A glutamate in a loop of the target, a ClpX-type ZB domain-containing protein from Planctomycetota, was surrounded by basic side chains from both domains of the starting antibody Fv. Next to this loop lay a helix that faced VL. All structures and outcomes described here were computed, and none has been confirmed by experiment.

Target sequence: MMHRSGIDDNNVQPEDILCDFCGNTAWANDVPCVEGHQGSIICGNCLSVAYCELVLAKEGEPTEEKCRMCLENREEPVWNGAIEPIASICRRCTKQSSAVLNKSKQWDWSKPTA

Starting design: VH: EVQLVQSGAEVKKPGASVKVSCKASGYTFTRYKMYWVRQAPGQGLEWIGEIYPKSGTTNFNEKFKSRATLTVDTSTSTAYLELSSLRSEDTAVYYCARFQFRSYWGQGTLVTVSS VL: DIQMTQSPSSLSASVGDRVTITCKASQNIALLLAWFQQKPGKAPKGLIRSAFLLDSGVPSRFSGSGSGTDFTLTISSLQPEDFATYYCQQYLSRPRTFGQGTKVEIK

This is the structural model for those sequences.
Amino acid sequence: MMHRSGIDDNNVQPEDILCDFCGNTAWANDVPCVEGHQGSIICGNCLSVAYCELVLAKEGEPTEEKCRMCLENREEPVWNGAIEPIASICRRCTKQSSAVLNKSKQWDWSKPTA
Amino acid sequence: EVQLVQSGAEVKKPGASVKVSCKASGYTFTRYKMYWVRQAPGQGLEWIGEIYPKSGTTNFNEKFKSRATLTVDTSTSTAYLELSSLRSEDTAVYYCARFQFRSYWGQGTLVTVSS
Amino acid sequence: DIQMTQSPSSLSASVGDRVTITCKASQNIALLLAWFQQKPGKAPKGLIRSAFLLDSGVPSRFSGSGSGTDFTLTISSLQPEDFATYYCQQYLSRPRTFGQGTKVEIK
């Protein structure tokens, strides 16, 4: 889980929690997020990009590192985040996270279409 | 730091072939696709094709498919474009590029085809 | 093939102006659009990918927006180093295709 620098680990506020892939504050500005294993977080904006690239375009890069969301290495292309340290998300987690947000009645988020 | 360094300019006659090299450094060569793009003098950009270095898989713009060959040498982290049966309209600057995550371009290789 | 059409083909502007360049795809490309800058005699430079994600080191005066078929590159306050030709490029499907370019010239 990614936090702002200099916080007290015993007093983490919602605004201190960041998207692992872009570093923006999680759940800010009406942008939903999905939580994965060990407190990993992908925001809806990053998820839209990952879905476009991995699912619609069938693009992405191989990786030697585990998917940040499920901690598995599936030997298939991933989407890499925009900040250091680079986080990767696999196609399966991209689809699963997108299904969660697409079905949610709390958020006005939908899967990208082409 | 990521760098793509291309081979030098070429002058060719119609009907000949040219092979342009692109040496990559500063990243894991097999992790990213290499794209080839060209630009005729005073013109826009035209995608030639792409190669995935790990598998050798290629995809081509149909316009070039019969004349273009894309290869890699993973031991030297070098990609190659070979274009055969050259015509005067193939005169262009040829670029290698890596677009994914961040965009990096080679410096370009001018290929001049003239009789 | 997906055709990419840029508007305008060229424009003249002064330092400090807000500049807007549009790019239209012949079919829905979702967010799979990139913007590039090219100065004479130089290789193109990536500005934006995924319609709105700035490449590292790109000044914040550059922004991208749009989805589907209509996309916009905006330079909020034109600087002397921004006089160049700008290209959009779709990467949803093969062949990858570029717009014809928009030349931004000093007035």

Numbering is sequential along each chain, and antibody residues carry the prefix VH or VL. The glutamate, target E59, formed salt bridges with VH K33, VL R94 and VL R96. VL L31, VL L32, VL S50, VL F52 and VL L92 lay along the helix between target S48 and A57, while CDR-H3 reached the neighbouring loops.

Variant 1 combined VH F101L and VL L31H. The CDR-H3 phenylalanine had rested against target G81, A82 and I86, and the CDR-L1 leucine against target S48 and C52. Predicted binding was much weaker, and no reliable pose emerged. A polar histidine may have covered the helix poorly, although its effect could not be separated from that of the VH mutation.

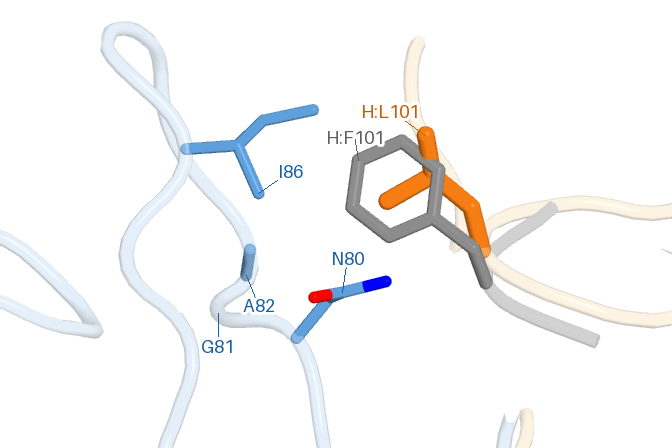
VH F101L overlaid on the earlier pose near target N80, G81, A82 and I86, with the old side chain gray, the new one orange and the target blue. These views use one predicted model apiece and draw its polar contacts as dashes; some don't hold up in repeat predictions, and the text doesn't count them.

Variant 2 carried VH Q100R, VL A30F and VL L32F. The glutamine had contacted target E61, the alanine had grazed target C52, L56 and T113, and the leucine had sat against target C52 and E53. The modelled interface deteriorated sharply. The antibody could not be placed with confidence, perhaps because two added rings crowded CDR-L1 against the helix.

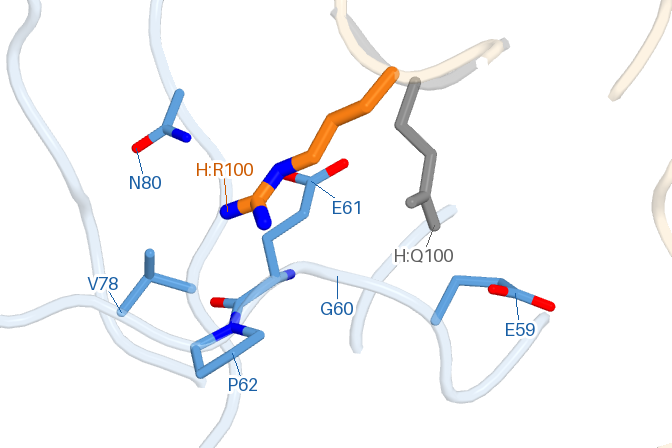
VH Q100R overlaid on the earlier pose near target E59, E61, P62 and N80.

In variant 3, VL L32Y changed the same helix contact, alongside VH Y52R and VH R102F, where the old residues had only brushed target P62 and E84, respectively. Predicted affinity was far lower, with no dependable pose. An aromatic ring at VL 32, shared with variant 2, was a plausible cause.

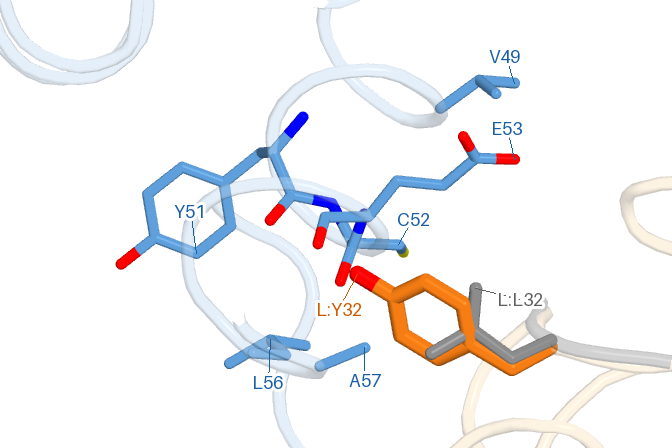
VL L32Y overlaid on the earlier pose near target V49, C52, E53 and L56.

Variant 4 altered CDR-L3 through VL Y91S and VL L92H. The tyrosine had made marginal contact with target E53 and A57, and the leucine had leaned on target L56 and A57. The pair was predicted to be harmful and left the pose uncertain. Both mutations reduced nonpolar surface, which this end of the helix may have needed.

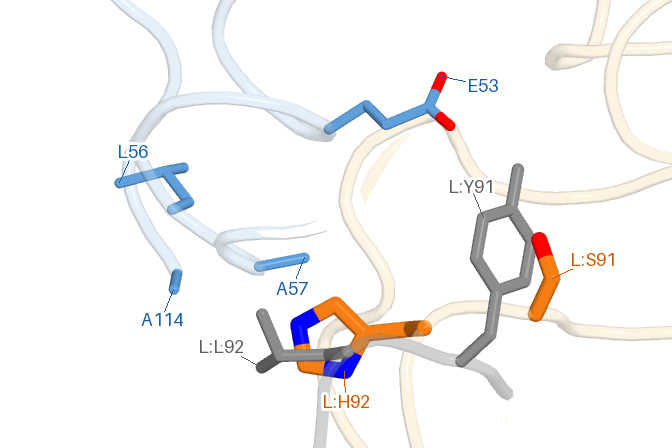
VL Y91S and VL L92H with target E53, L56, A57 and A114.

Variant 5 contained VL L32F alone, replacing the leucine that met target C52 and E53. Predicted binding was much weaker. No clear pose remained, but this mutation alone was enough to produce a loss like that of variant 2. A flat, rigid ring probably fitted poorly in the space occupied by the branched leucine, despite being hydrophobic too.

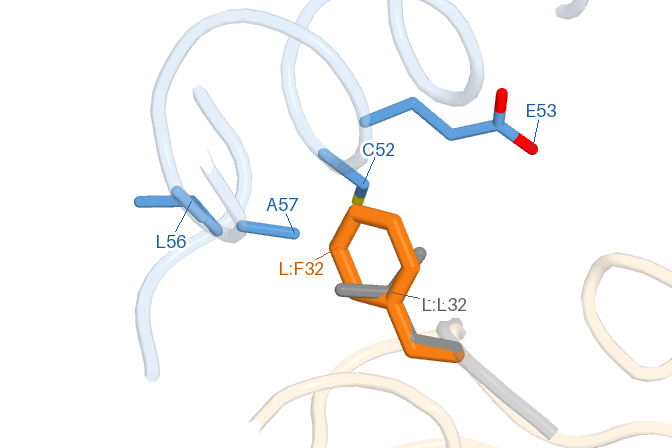
VL L32F overlaid on the earlier pose near target C52, E53, L56 and A57.

Variant 6 joined VL L32R, at that same contact, to VH K54G and VL S50L. The lysine had just reached target E64, and the serine had lain against target V49. The modelled interface deteriorated greatly, leaving the new contacts undefined. Both VL mutations lengthened side chains facing the helix and may have obstructed its approach.

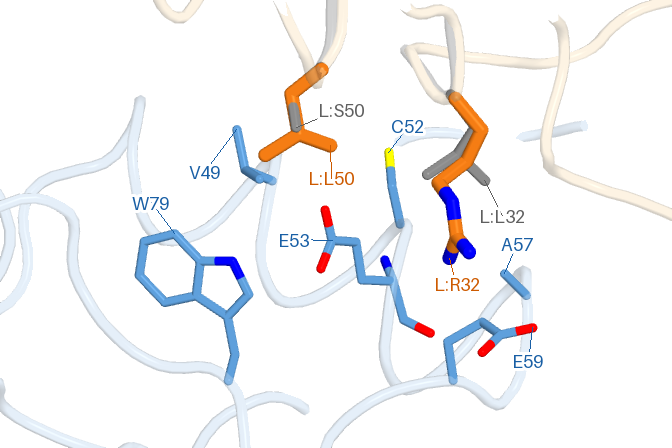
VL L32R and VL S50L overlaid on the earlier pose near target V49, C52, E53 and W79.

Variant 7 introduced VH Q100W and VH F101E into CDR-H3, where the glutamine had met target E61 and the phenylalanine target G81, A82 and I86. Predicted affinity was lower, and the pose was unresolved. The added carboxylate may have been repelled by target E61 and E84, or the tryptophan may have been too large.

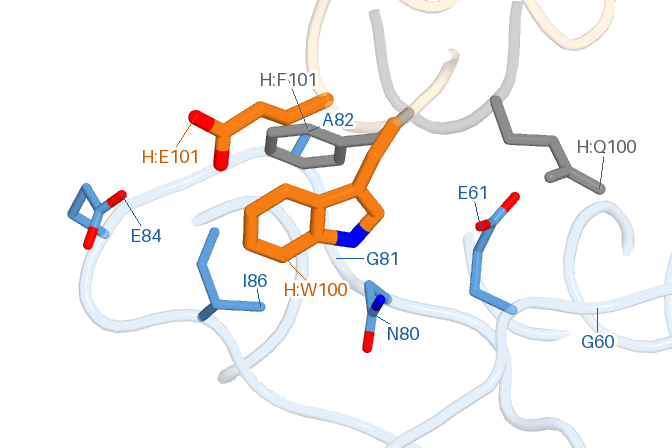
VH Q100W and VH F101E with target E61, G81, A82, E84 and I86.

Variant 8 comprised VH Y35E, VL A30G and VL L31F. The tyrosine had no consistent target contact, the alanine only faint ones, and the leucine had covered target S48 and C52. Together the mutations were predicted to be harmful. With no trustworthy pose, the cause stayed open, although extra bulk on the helix and a new charge near the VH–VL junction were both candidates.

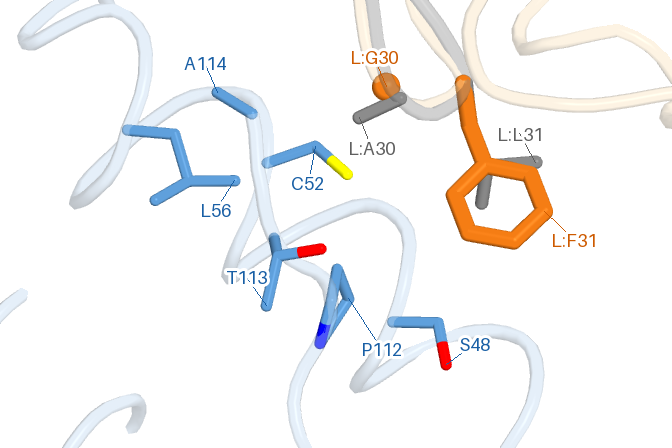
VL A30G and VL L31F with target S48, C52, L56 and T113.

Variant 9 combined VH Y52S, VL S50R and VL Y91F. The serine had contacted target V49, whereas the VH tyrosine had only skimmed target P62 and the VL tyrosine target E53 and A57. Predicted binding was far weaker, and the placement was unreliable. As in variant 6, a larger residue at VL 50 may have lacked room, but neither variant isolated it.

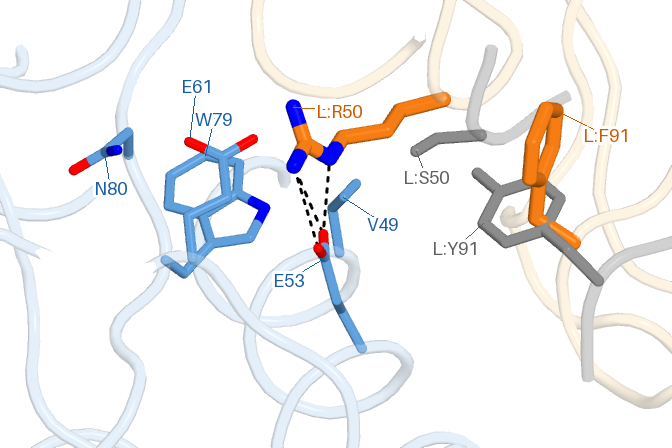
VL S50R and VL Y91F with target V49, E53, E61 and W79.

Variant 10 placed VL L32R by itself at the contact with target C52 and E53. The mutation was predicted to be very harmful and yielded no settled pose. Although target E53 offered a possible charge partner, arginine fared poorly, as phenylalanine had, suggesting that the size and shape of leucine mattered here.

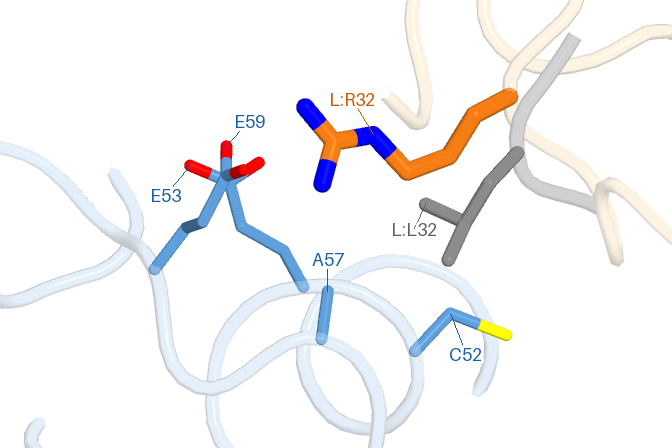
VL L32R with target C52, E53, A57 and E59.

Variant 11 carried VH Q100R, VL L31V and VL R94Y. The glutamine had touched target E61, the leucine target S48 and C52, and the arginine had formed a salt bridge with target E59. The modelled interface deteriorated severely, and the starting design remained the best design so far. New contacts could not be assigned, but tyrosine lacks the charge for that bridge, and the shorter valine may have covered less of the helix.

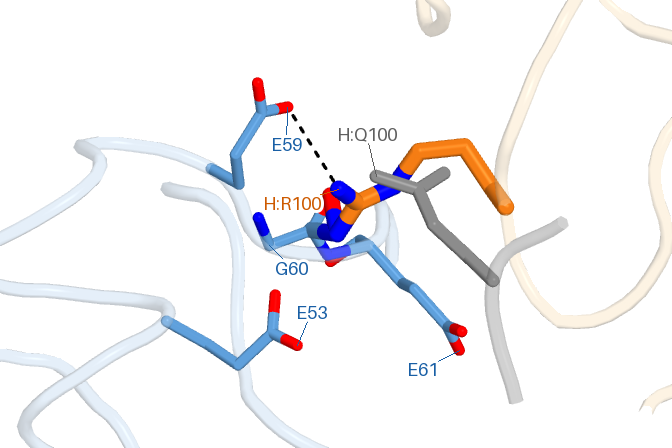
VH Q100R with target E53, E59, G60 and E61.

Variant 12 made the single mutation VL D55Q, at a CDR-L2 position with no persistent target contact. Predicted affinity was higher, and this became the best design so far. The glutamine also made no lasting contact, so direct interactions did not explain the gain. Removing a negative charge may have suited the acidic site.

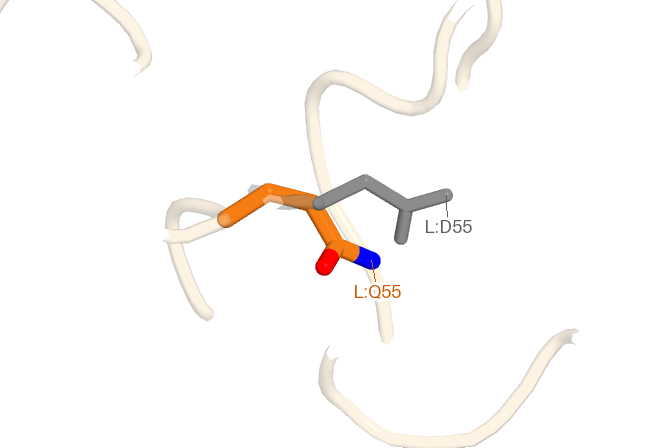
VL D55Q, with no target residue close enough to be drawn.

Variant 13 added VH E50G and VL F52I to that design. The glutamate had sat near the like charge of target E59, and the phenylalanine had lain across target N45 and V49. Predicted binding was much weaker, with no convincing pose. Any relief of repulsion was apparently outweighed, whether by loss of the aromatic contact or by a glycine loosening the base of CDR-H2.

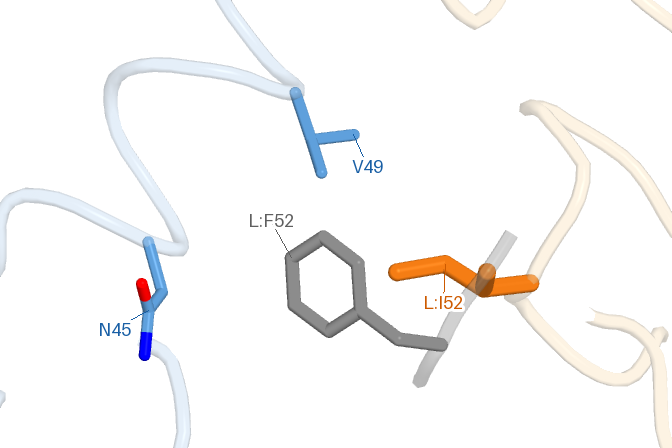
VL F52I with target N45 and V49.

Variant 14 consisted of VH K33F. In the best design so far, this CDR-H1 lysine had formed a salt bridge with target E59 and engaged target E61 through packing and a backbone hydrogen bond. Predicted affinity was far lower. The phenylalanine's contacts were undetermined, but removing a positive charge from this acidic loop was the likely cause.

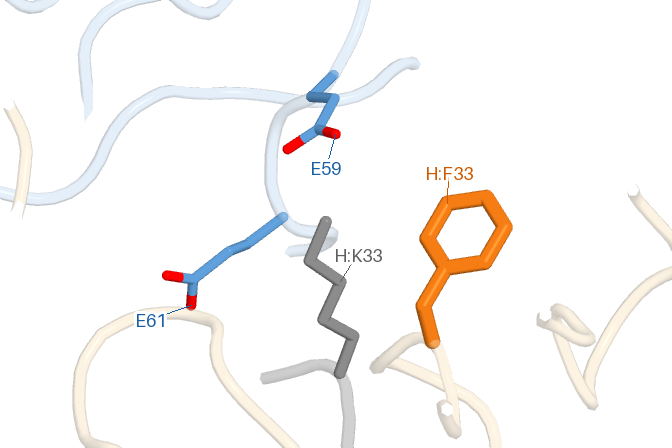
VH K33F with target E59 and E61.

Variant 15 brought together VH R31K, VH F101S and VL R96W. VH R31 had made only glancing contacts, including target E61, P62 and N80. VH F101 had rested on target N80, G81 and A82, and VL R96 had paired with target E59. The modelled interface improved greatly, and all three mutations were carried forward.

VH K31 now lay against target P62 and formed a salt bridge with target E64, while VH S101 made hydrogen bonds to target E61, including one involving the backbone. VL W96 scarcely reached target E59. Elsewhere, VH Y32 replaced VH Y52 against target P62, and VH E50 was no longer close to target E59. A better polar fit to the acidic loop probably outweighed the lost salt bridge, though no single mutation could be credited.

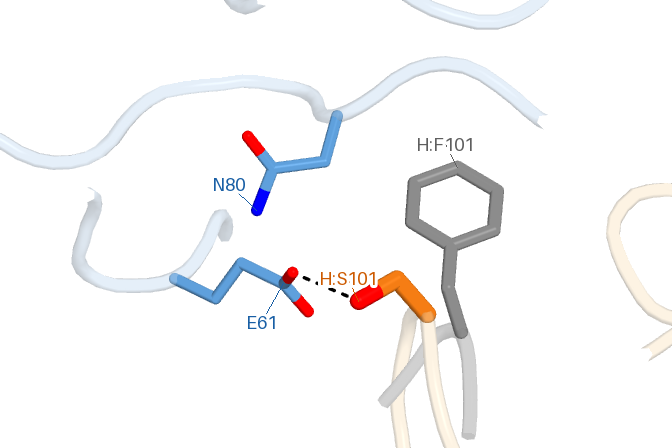
VH F101S near target E61 and N80, with the old binder overlaid on the new pose.

Variant 16 paired VH Y32I with VH Q100N, replacing residues that had pressed against target P62 and E61, respectively. Predicted binding was weaker than for variant 15, and neither mutation was kept. The asparagine still contacted target E61, but the isoleucine had no stable target partner. Loss of the aromatic ring against proline was therefore the likelier explanation.

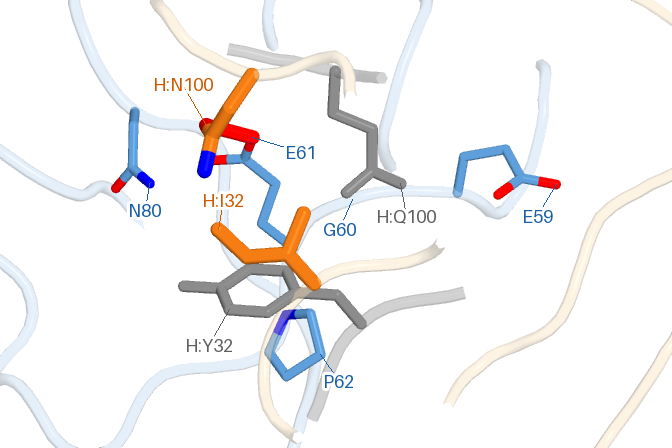
VH Y32I and VH Q100N with target E59, E61, P62 and N80.

Variant 17 combined VH Q100G, at the contact with target E61, and VL A51V, at a position with no regular target contact. The modelled interface improved over that of variant 15, and both mutations were retained. The glycine only grazed target E61, and the valine gained no steady partner. VL L53 now met target A82, while VL S50 and VL Y91 lost hydrogen bonds to target E53 and the tyrosine also lost its packing there. The contacts did not clearly explain the gain, which may have come from a shift in how the loops sat.

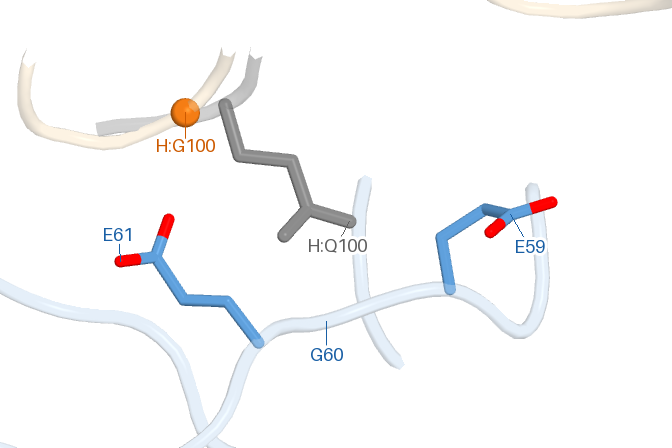
VH Q100G with target E59, G60 and E61.

Variant 17 was the best design overall, with a confidently modelled interface and much stronger predicted binding than the start. It carried VH R31K, VH Q100G, VH F101S, VL A51V, VL D55Q and VL R96W.

Final design: VH: EVQLVQSGAEVKKPGASVKVSCKASGYTFTKYKMYWVRQAPGQGLEWIGEIYPKSGTTNFNEKFKSRATLTVDTSTSTAYLELSSLRSEDTAVYYCARFGSRSYWGQGTLVTVSS VL: DIQMTQSPSSLSASVGDRVTITCKASQNIALLLAWFQQKPGKAPKGLIRSVFLLQSGVPSRFSGSGSGTDFTLTISSLQPEDFATYYCQQYLSRPWTFGQGTKVEIK

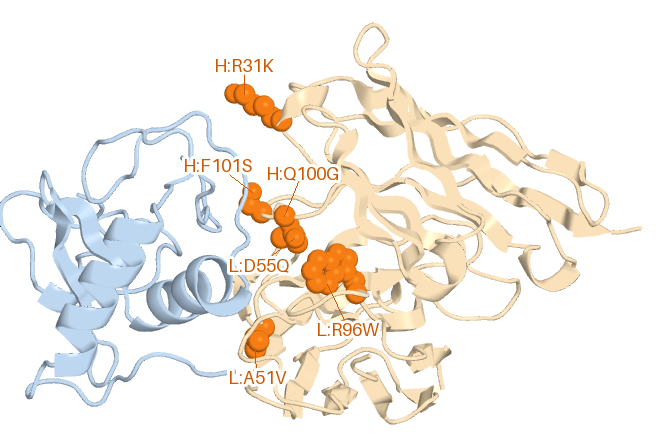
The whole final complex, with the target pale blue, the binder pale orange and side chains that differ from the start as orange spheres.

The predictions favored a binder that met the target's acidic loops with basic and small polar side chains. VH K33 and VL R94 paired with target E59, VH K31 with target E64 and VH R102 with target E84, while VH S101 hydrogen-bonded to target E61 and the aromatic VH Y32 covered target P62. Of these, only VH K33 was tested alone. Neutral glutamine was preferred to aspartate at VL 55, and glycine at VH 100 was favored together with valine at VL 51.

On the helix, the predictions favored close, mostly nonpolar packing: leucines at VL 31, VL 32 and VL 92, a small residue at VL 50 and an aromatic one at VL 52. Around this patch, VL R49 hydrogen-bonded to the backbone of target N80 and G81, VL L53 covered target W79 and A82, and VL N28 held target T113 and A114. The clearest changes to avoid were an aromatic residue or arginine at VL 32 and phenylalanine in place of VH K33. Enlarging VL S50, or removing the ring of VH Y32 or VL F52, was also disfavored, although that evidence came only from combined mutations.